The target is a response regulator from Paraburkholderia.

Target sequence: MGRRIAIAQTRLMDQSFAKLPVYVIEDSALVLRQLVALVRATGLAEVVGTADDANKALSDIASLRPDVVLIDLHLRVGSGMDVIAGMKQAGCPAISIALTNHATQMVRDAACAAGVDYFYDKTSEFMLAIARIGEIARARVAREDRH

Starting minibinder sequence: MPSEMSDKELEEYLKELKEAFKIAAAARRPLVPMIARALRSGDHGAAEEAARMLKVIVENFYEIVKEAYEELKKRLQ

Computed backbone of the complex, before any changes:
């Protein structure tokens, strides 16, 4: 009866890994605060930097080399599409996740054509984006455990 | 004393609040069903993770509301 609970606890305690580095691009300070808090609450990811414009984001991504970039497509300065395109042009290996209030089919198709890895509607799929980050982090730990 | 913020800054702040409130609502909506599904399947770890996410959203939302109240009080007093 209690062995199953003990096995689950033992598995959690046996894991040792650096947290998944996530970069977040969002021009609303209050929404950014929410995103950062939720990424941290996964327990498996950390936010290594943030930006509210595309040019700063691309410069930071090049130097910080995050594993995941969470991108609001509509920014006050520049465009999130420019970040996606710039990452692909640079051969950046980071996983790109778009999160946008304007998740029309046209915007989705454009982001896909620009090379985004995942696309979520900010108003209906917000927690799916957070869950995706958790899945990426767990998959990374599983790969490291095999070696 | 009128405002610590200009009228334009207040308008922008209210837009940011509306956005943050919409996002908090969207983030909260699936979490109670997720907790229920995890408990029914015996996955107490997943249930606890979802509850932690819900707690983060509620606490961050409450802090934003407190800050907004103080800011609006300054502006409108």
């Amino acid at each position: 009866m209690g062995r199953r609970i003990a096995i689950a606890q033992t598995r959690l305690m046996d894991q040792s890994f650096a947290k998944l580095p996530v970069y977040v691009i969002e021009d609303s300070a209050l929404v950014l605060r929410q995103l950062v808090a939720l990424v941290r609450a996964t327990g498996l990811a950390e936010v290594v930097g943030t930006a509210d414009d595309a040019n700063k984001a691309l410069s930071d991504i090049a130097s910080l080399r995050p594993d995941v970039v969470l991108i609001d497509l509509h920014l006050r300065v520049g465009s999130g599409m420019d970040v996606i395109a710039g990452m692909k042009q640079a051969g950046c290996p980071a996983i790109s996740i778009a999160l946008t209030n304007h998740a029309t089919q046209m915007v989705r198709d454009a982001a896909c054509a620009a090379g985004v890895d995942y696309f979520y509607d900010k108003t209906s799929e917000f927690m799916l984006a957070i869950a995706r980050i958790g899945e990426i982090a767990r998959a990374r730990v599983a790969r490291e455990d095999r070696h | 004393m009128p405002s610590e913020m200009s009228d334009k800054e207040l308008e922008e702040y209210l837009k940011e609040l509306k956005e943050a409130f919409k996002i908090a609502a969207a983030a909260r909506r699936p979490l109670v069903p997720m907790i229920a599904r995890a408990l029914r399947s015996g996955d107490h770890g997943a249930a606890e993770e979802a509850a932690r996410m819900l707690k983060v959203i509620v606490e961050n939302f409450y802090e934003i509301v407190k800050e907004a109240y103080e800011e609006l009080k300054k502006r409108l007093q």

All structures and outcomes here are computed predictions, untested by experiment.

The first candidate makes two changes in binder helix 2, M53G and N60Q. Met53 rests against the target's Leu38, Ala41, Thr42 and Met127, while Asn60 hydrogen-bonds to target Gln34. With these changes, the target is predicted to find the binder a far looser partner. No reliable bound arrangement emerges. Glycine removes a hydrophobic side chain and tends to destabilize helices, a plausible cause, though N60Q may contribute.

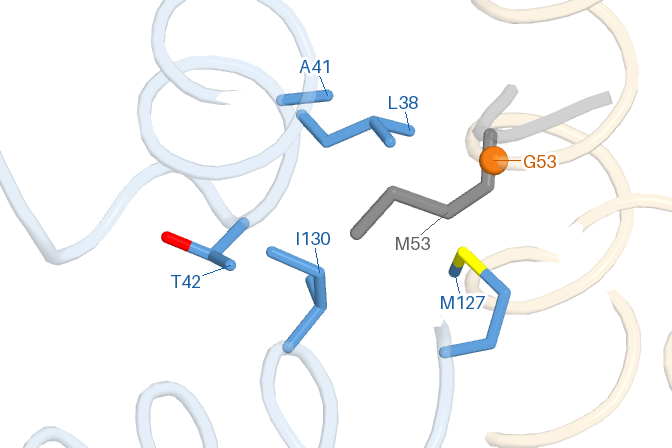
M53G near target Leu38, Ala41, Thr42 and Met127, with the old side chain gray, the new orange and target residues blue. In every panel, a dashed line is a polar contact in that particular model; the text goes by what most predictions agree on, which may be fewer bonds.

Next, the starting design receives I23Q and E67D. Ile23, in helix 1, touches target Val31, Lys122 and Phe126; Glu67, in helix 2, forms a salt bridge with target Arg33. Predicted affinity is diminished. Asp67 keeps the bridge, while Gln23 gains a hydrogen bond to target Asn101 but leaves Phe126, suggesting that the polar contact does not repay the lost packing.

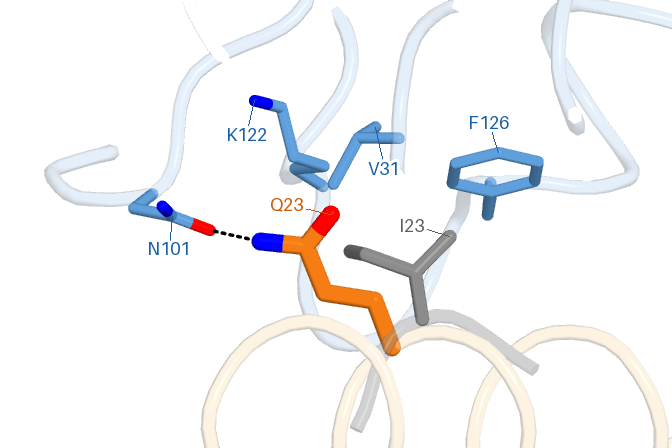
I23Q near target Val31, Asn101, Lys122 and Phe126.

V56M and N60S alter helix 2, where Val56 meets target Ala37, Leu38 and Ala41, and Asn60 bonds to target Gln34. Given this pair, binding is expected to be much weaker than at the start. The binder cannot be placed with confidence. Methionine may be too long where the helices meet, or serine too short to reach Gln34.

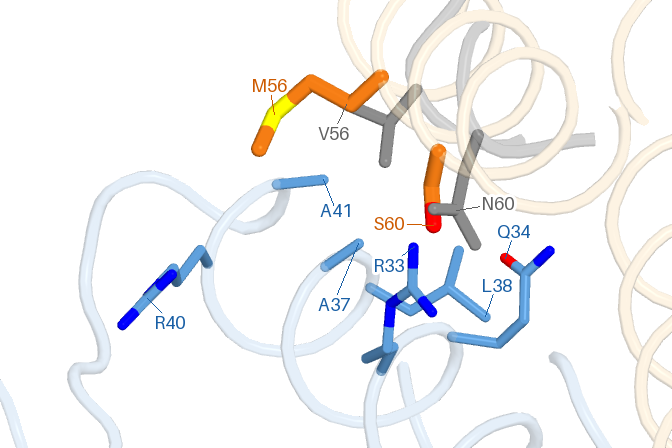
V56M and N60S near target Gln34, Ala37, Leu38 and Ala41.

M53A shortens the methionine lying between target Leu38 and Met127, and E63D shortens a helix 2 glutamate that grazes target Arg33. Together they render the binder less potent in predicted binding. Asp63 still grazes Arg33, but Ala53 hardly reaches Leu38 or Met127, and binder Pro30 loses Met127 too. Lost hydrophobic packing is the likely cost.

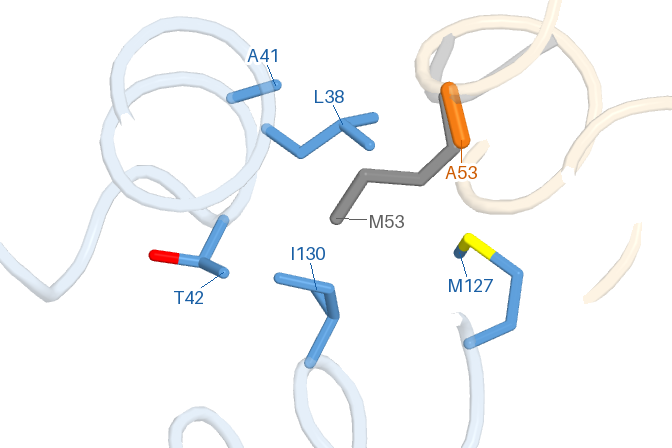
M53A near target Leu38, Ala41, Thr42 and Met127.

Another candidate combines A20K, L31Y and R52G. In helix 1, Ala20 sits against target Leu30 and Leu31 brushes target Met127; in helix 2, Arg52 hydrogen-bonds to the backbone of target Ala41. When you put these in, predicted affinity falls steeply. There is no trustworthy complex to inspect, so crowding by lysine or tyrosine and helix weakening by glycine all remain possible.

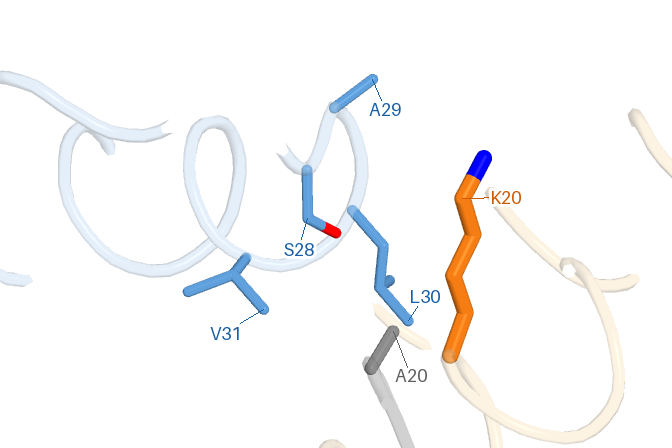
A20K near target Ser28, Ala29, Leu30 and Val31.

E19M and R29H both lie in helix 1. Glu19 touches target Val31, hydrogen-bonds to Asn101 and pairs with Lys122, while the binder's Arg29 skims target Thr123 and Ser124. The changes seem to hurt modelled binding relative to the start. Met19 merely rests on Asn101, and His29 makes no lasting contact. Methionine cannot replace the carboxylate's polar interactions, which probably matters.

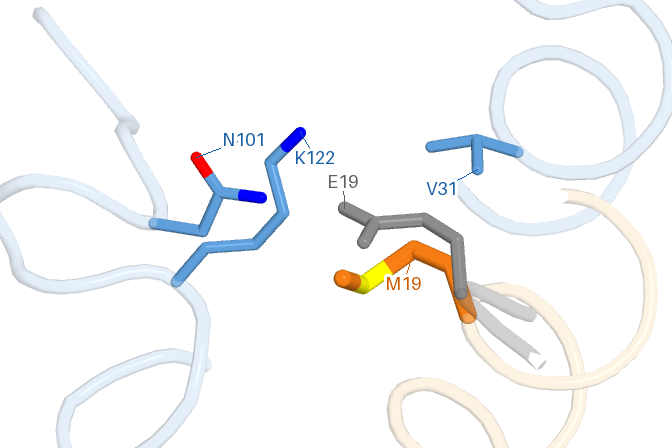
E19M near target Val31, Asn101 and Lys122.

I23T and E49Y replace the isoleucine touching target Val31, Lys122 and Phe126, and a helix 2 glutamate just reaching target Arg138. With both built in, the binder is predicted to be a tighter partner, and this becomes the best design so far. Thr23 keeps Val31 and Phe126, and Tyr49 lightly meets target Thr42 and Ile130, though binder Ala27 loses target Met127. Threonine's branching may preserve packing that glutamine could not, but the contacts do not clearly explain the gain.

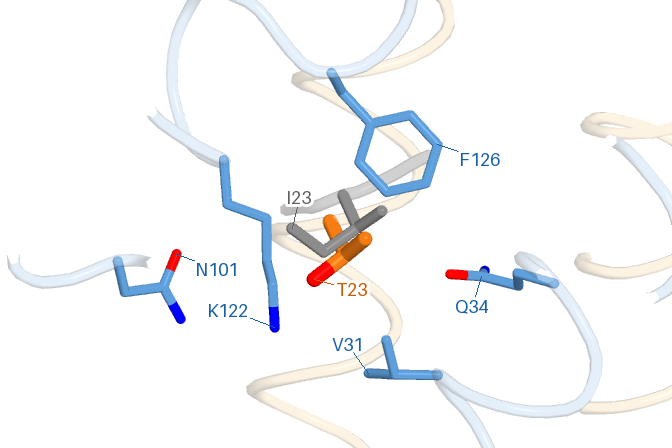
I23T near target Val31, Gln34, Lys122 and Phe126.

On that design, Y49A removes the ring beside target Thr42 and Ile130, and R52K replaces the arginine bonded to target Ala41. Computed affinity drops. Lys52 retains the backbone hydrogen bond and also leans on Ala41, whereas Ala49 loses touch with the target. Even the tyrosine's light contact may therefore be useful.

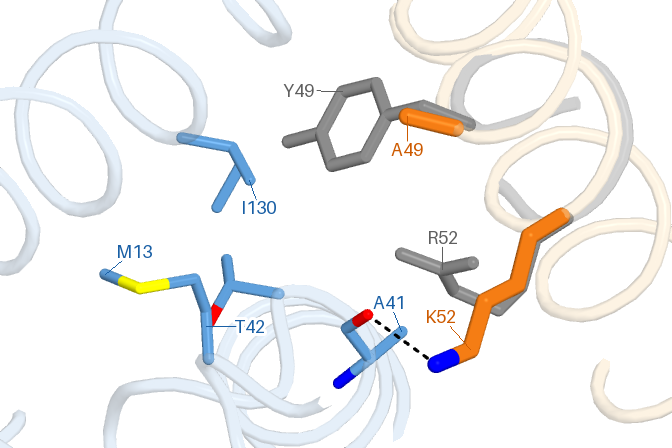
R52K and Y49A near target Ala41, Thr42 and Ile130.

E12Y, A27W and R29N run along helix 1. Glu12 has no stable target partner, Ala27 touches target Phe126, and Arg29 now bonds to the backbone of target Thr123. Weaker binding is expected from this set. Trp27 reaches target Val31, Gln34, Leu35, Leu38, Phe126 and the Lys122 backbone, and Tyr12 hydrogen-bonds to target Arg76. However, Asn29 disengages and binder Thr23 loses Phe126. The bulky ring may displace interactions worth more than those it adds.

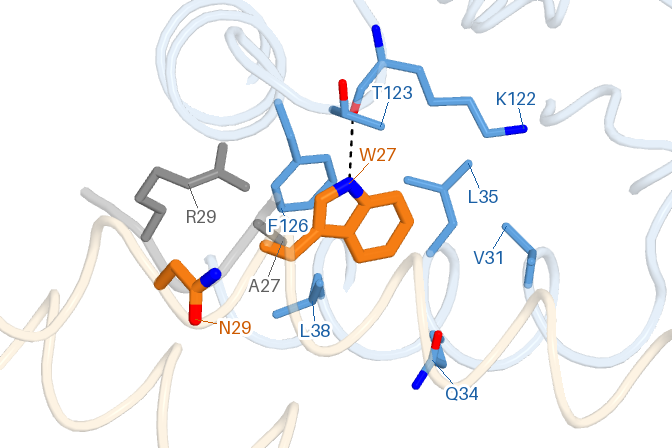
A27W and R29N near target Gln34, Leu38, Thr123 and Phe126.

P30Q changes a helix 1 proline resting on target Met127, and N60V the asparagine lying against target Gln34. They make the binder more potent in predicted binding, and both are carried forward. Gln30 lies along target residues Ser124 to Met127 and hydrogen-bonds to the backbone of Thr123, Phe126 and Met127. Val60 stays on Gln34, joined by binder Thr23 and Ile57, although Glu19 loses its bond to target Asn101. Glutamine's amide suits exposed backbone groups, and removing proline may steady the helix, but either change could drive the gain.

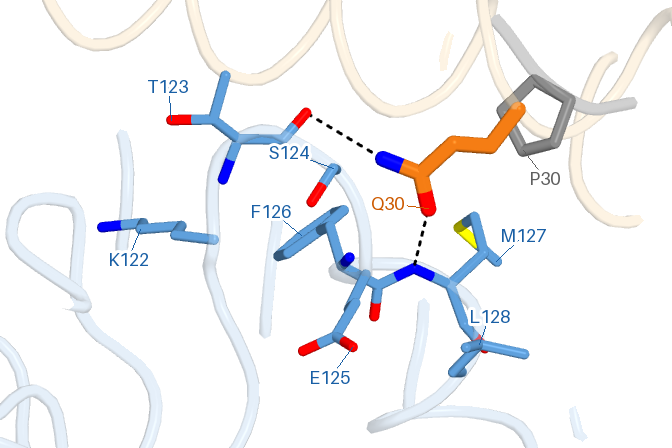
P30Q beside target residues Lys122 to Leu128.

E16Q, A24F and R29K follow in helix 1. Glu16 touches target Ser28 and Leu30 and bonds to the Ala29 backbone; Ala24 grazes target Gln34; Arg29 bonds to target Thr123. When you add these changes, predicted affinity rises, giving a new best design so far. Gln16 and Phe24 make much the same contacts as their predecessors, and Lys29 lets go. Elsewhere, binder Ala26 settles on Thr123 and Gln30 bonds to the backbone of target Ser124. A subtle reseating may help, but the cause is unclear.

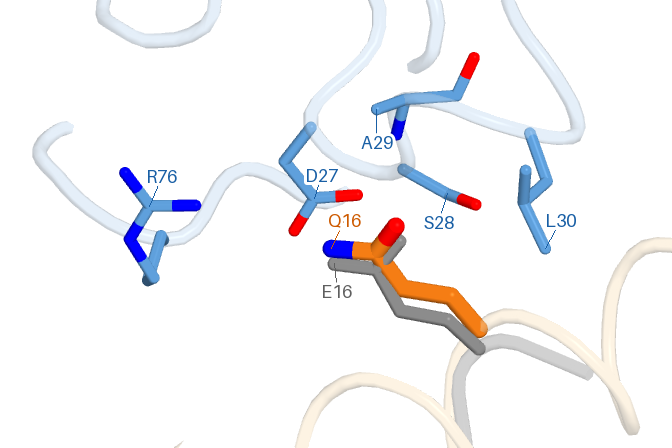
E16Q near target Ser28, Ala29, Leu30 and Arg76.

M53L and V56A are tried on this updated design, where Met53 contacts target Leu38, Ala41, Thr42 and Met127, and Val56 contacts target Ala37 and Ala41. The pair seems to matter little for modelled binding and is not kept. Leu53 loses Leu38 and Ala56 makes only glancing contact. New contacts from binder Tyr49 and Arg52 to target Thr42, and from Val60 to target Arg33, may compensate.

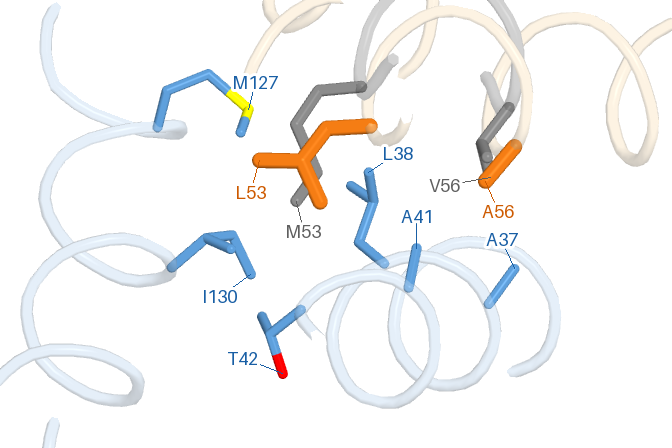
M53L and V56A near target Ala37, Leu38, Ala41 and Met127.

K15R, at a helix 1 lysine with no persistent target contact, is paired with M53L in the patch around target Leu38. The target is predicted to find this an essentially unchanged partner, so the best design so far stands. Arg15 approaches the similarly charged target Arg76, and Leu53 keeps only target Ala41. Closer packing of Tyr49 against target Thr42 may offset these drawbacks.

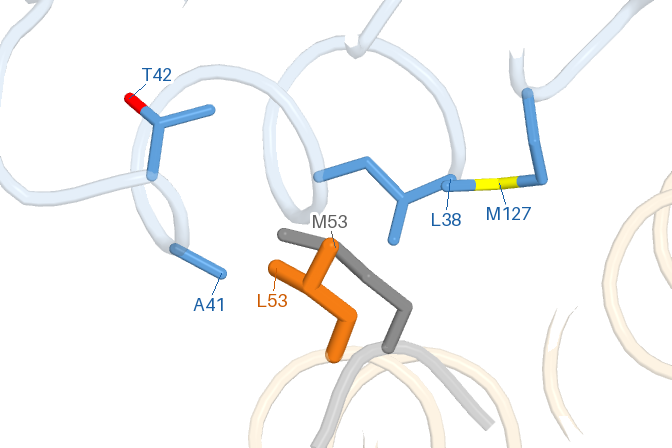
M53L near target Leu38, Ala41, Thr42 and Met127.

E12D and R40E alter helix 1 residues that do not steadily engage the target, again alongside M53L in the same patch. Computed affinity is about level, and nothing is adopted. Asp12 and Glu40 remain uninvolved, Leu53 touches target Ala41, and Tyr49 again meets target Thr42. Leucine appears to be an adequate hydrophobic substitute for methionine here.

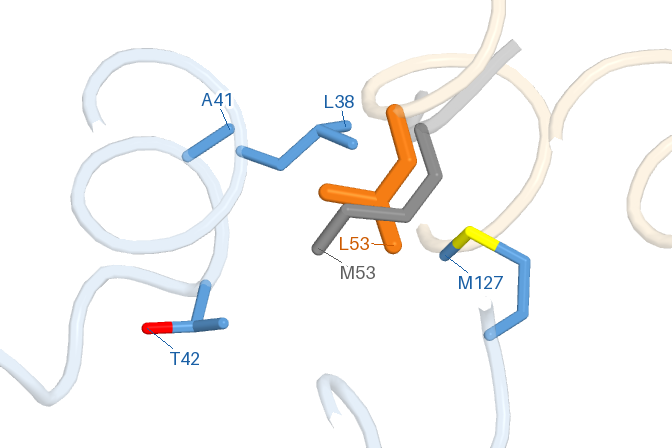
M53L with target Leu38, Ala41, Thr42 and Met127 around it.

I64K and E67K change helix 2, where Ile64 lies against target Leu30 and Gln34, and Glu67 pairs with target Arg33. Given these lysines, binding is expected to be greatly diminished. Lys64 still touches Leu30 but brings positive charge close to Arg33, and Lys67 loses contact altogether. Trading attraction for repulsion is the likely reason.

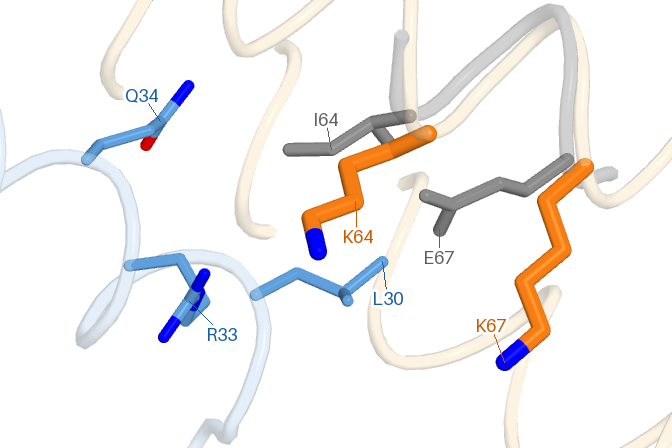
I64K and E67K near target Leu30, Arg33 and Gln34.

The next candidate carries Q30L, L31M and V56I. Gln30 bonds to the target backbone at Ser124, Phe126 and Met127; Leu31 touches target Met127; Val56 touches target Ala37 and Ala41. The changes leave the binder far less potent in predicted binding. Met31 and Ile56 keep the same partners, while the binder's new Leu30 contacts target Met127 and Leu128. Its side chain cannot hydrogen-bond, which points to the missing amide as the main loss.

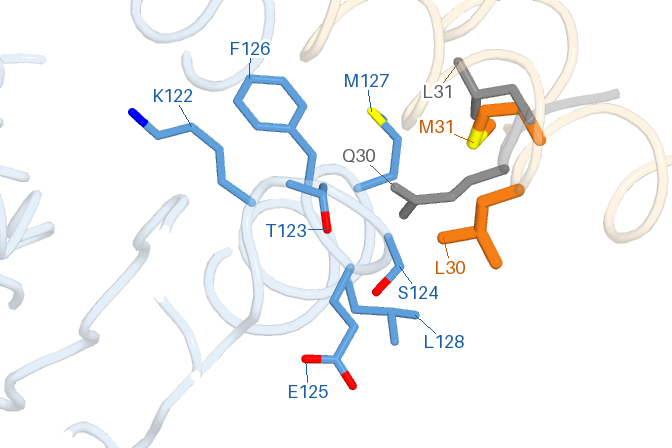
Q30L and L31M near target Ser124, Phe126, Met127 and Leu128.

A20G, V56G and V60Y involve both helices. Ala20 hydrogen-bonds through its backbone to target Gln34, which Val60 also touches, and Val56 faces target Ala37 and Ala41. When you introduce them, predicted affinity plunges. No dependable binding arrangement is found. The glycines may loosen the helices, and tyrosine may not fit where valine does.

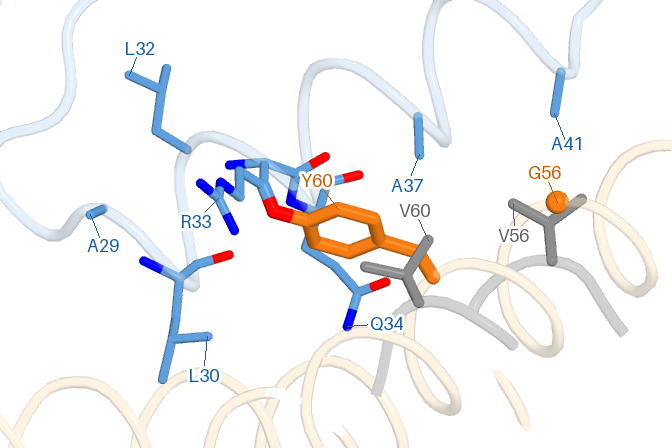
V60Y and V56G near target Arg33, Gln34, Ala37 and Ala41.

A27D and M53N replace the alanine against target Phe126 and Met127 and the methionine spanning target Leu38, Ala41, Thr42 and Met127. They seem to hurt modelled binding severely. The binder's placement becomes uncertain, plausibly because burying charged or polar groups against this greasy surface strips away their water without supplying new partners.

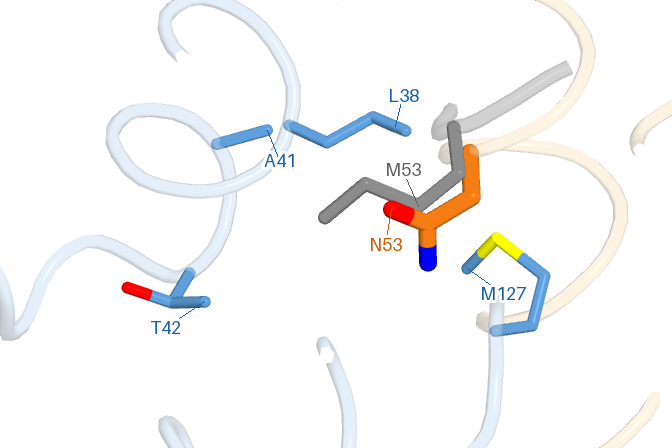
M53N near target Leu38, Ala41, Thr42 and Met127.

Q16I and Y49T change the glutamine that touches target Ser28 and Leu30 and bonds to Ala29, and the tyrosine brushing target Ile130 and Ala131. With these in place, the binder is predicted to be a looser partner. Ile16 retains only Leu30 and Thr49 disengages, although Met53 gains target Ile130. The lost backbone hydrogen bond and the lost ring may both contribute.

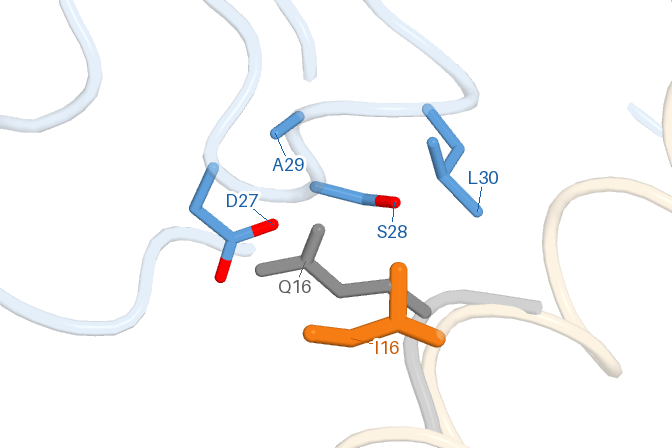
Q16I near target Asp27, Ser28, Ala29 and Leu30.

The best design overall carries E16Q, I23T, A24F, R29K, P30Q, E49Y and N60V. Its interface is confidently modelled, and it is predicted to bind far better than the start.

Final sequence: MPSEMSDKELEEYLKQLKEAFKTFAAARKQLVPMIARALRSGDHGAAEYAARMLKVIVEVFYEIVKEAYEELKKRLQ

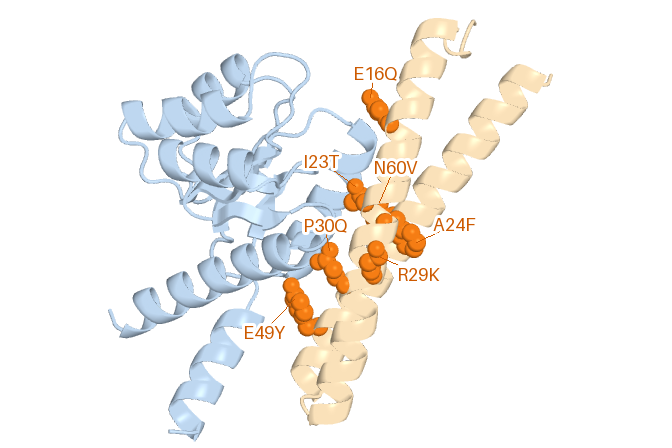
The final complex, with the target pale blue, the binder pale orange and side chains that differ from the start as orange spheres.

The predictions favor a hydrophobic center with specific polar contacts at its edges, although every candidate combines changes, so preferences at single positions are inferences. On binder helix 2, they favor methionine or leucine at 53, facing the target patch of Leu38, Ala41 and Met127. Valine suits 56, with alanine tolerated alongside Leu53. Binder Ile57, Val60 and Ile64 supply nonpolar packing around target Gln34, an acid at 67 complements target Arg33, and tyrosine appears preferable to small residues at 49.

On binder helix 1, they favor glutamine at 30 and a hydrogen-bonding side chain at 16, both reaching target backbone. Leu17 covers target Leu30, while the compact Ala20, Thr23 and Ala27 fit against the target surface formed by Gln34 and Phe126. The predictions argue against glycine in the interface helices, bulky residues at 20, 27 or 60, methionine in place of Glu19, charged or polar groups at 27 and 53, and positive charge beside target Arg33.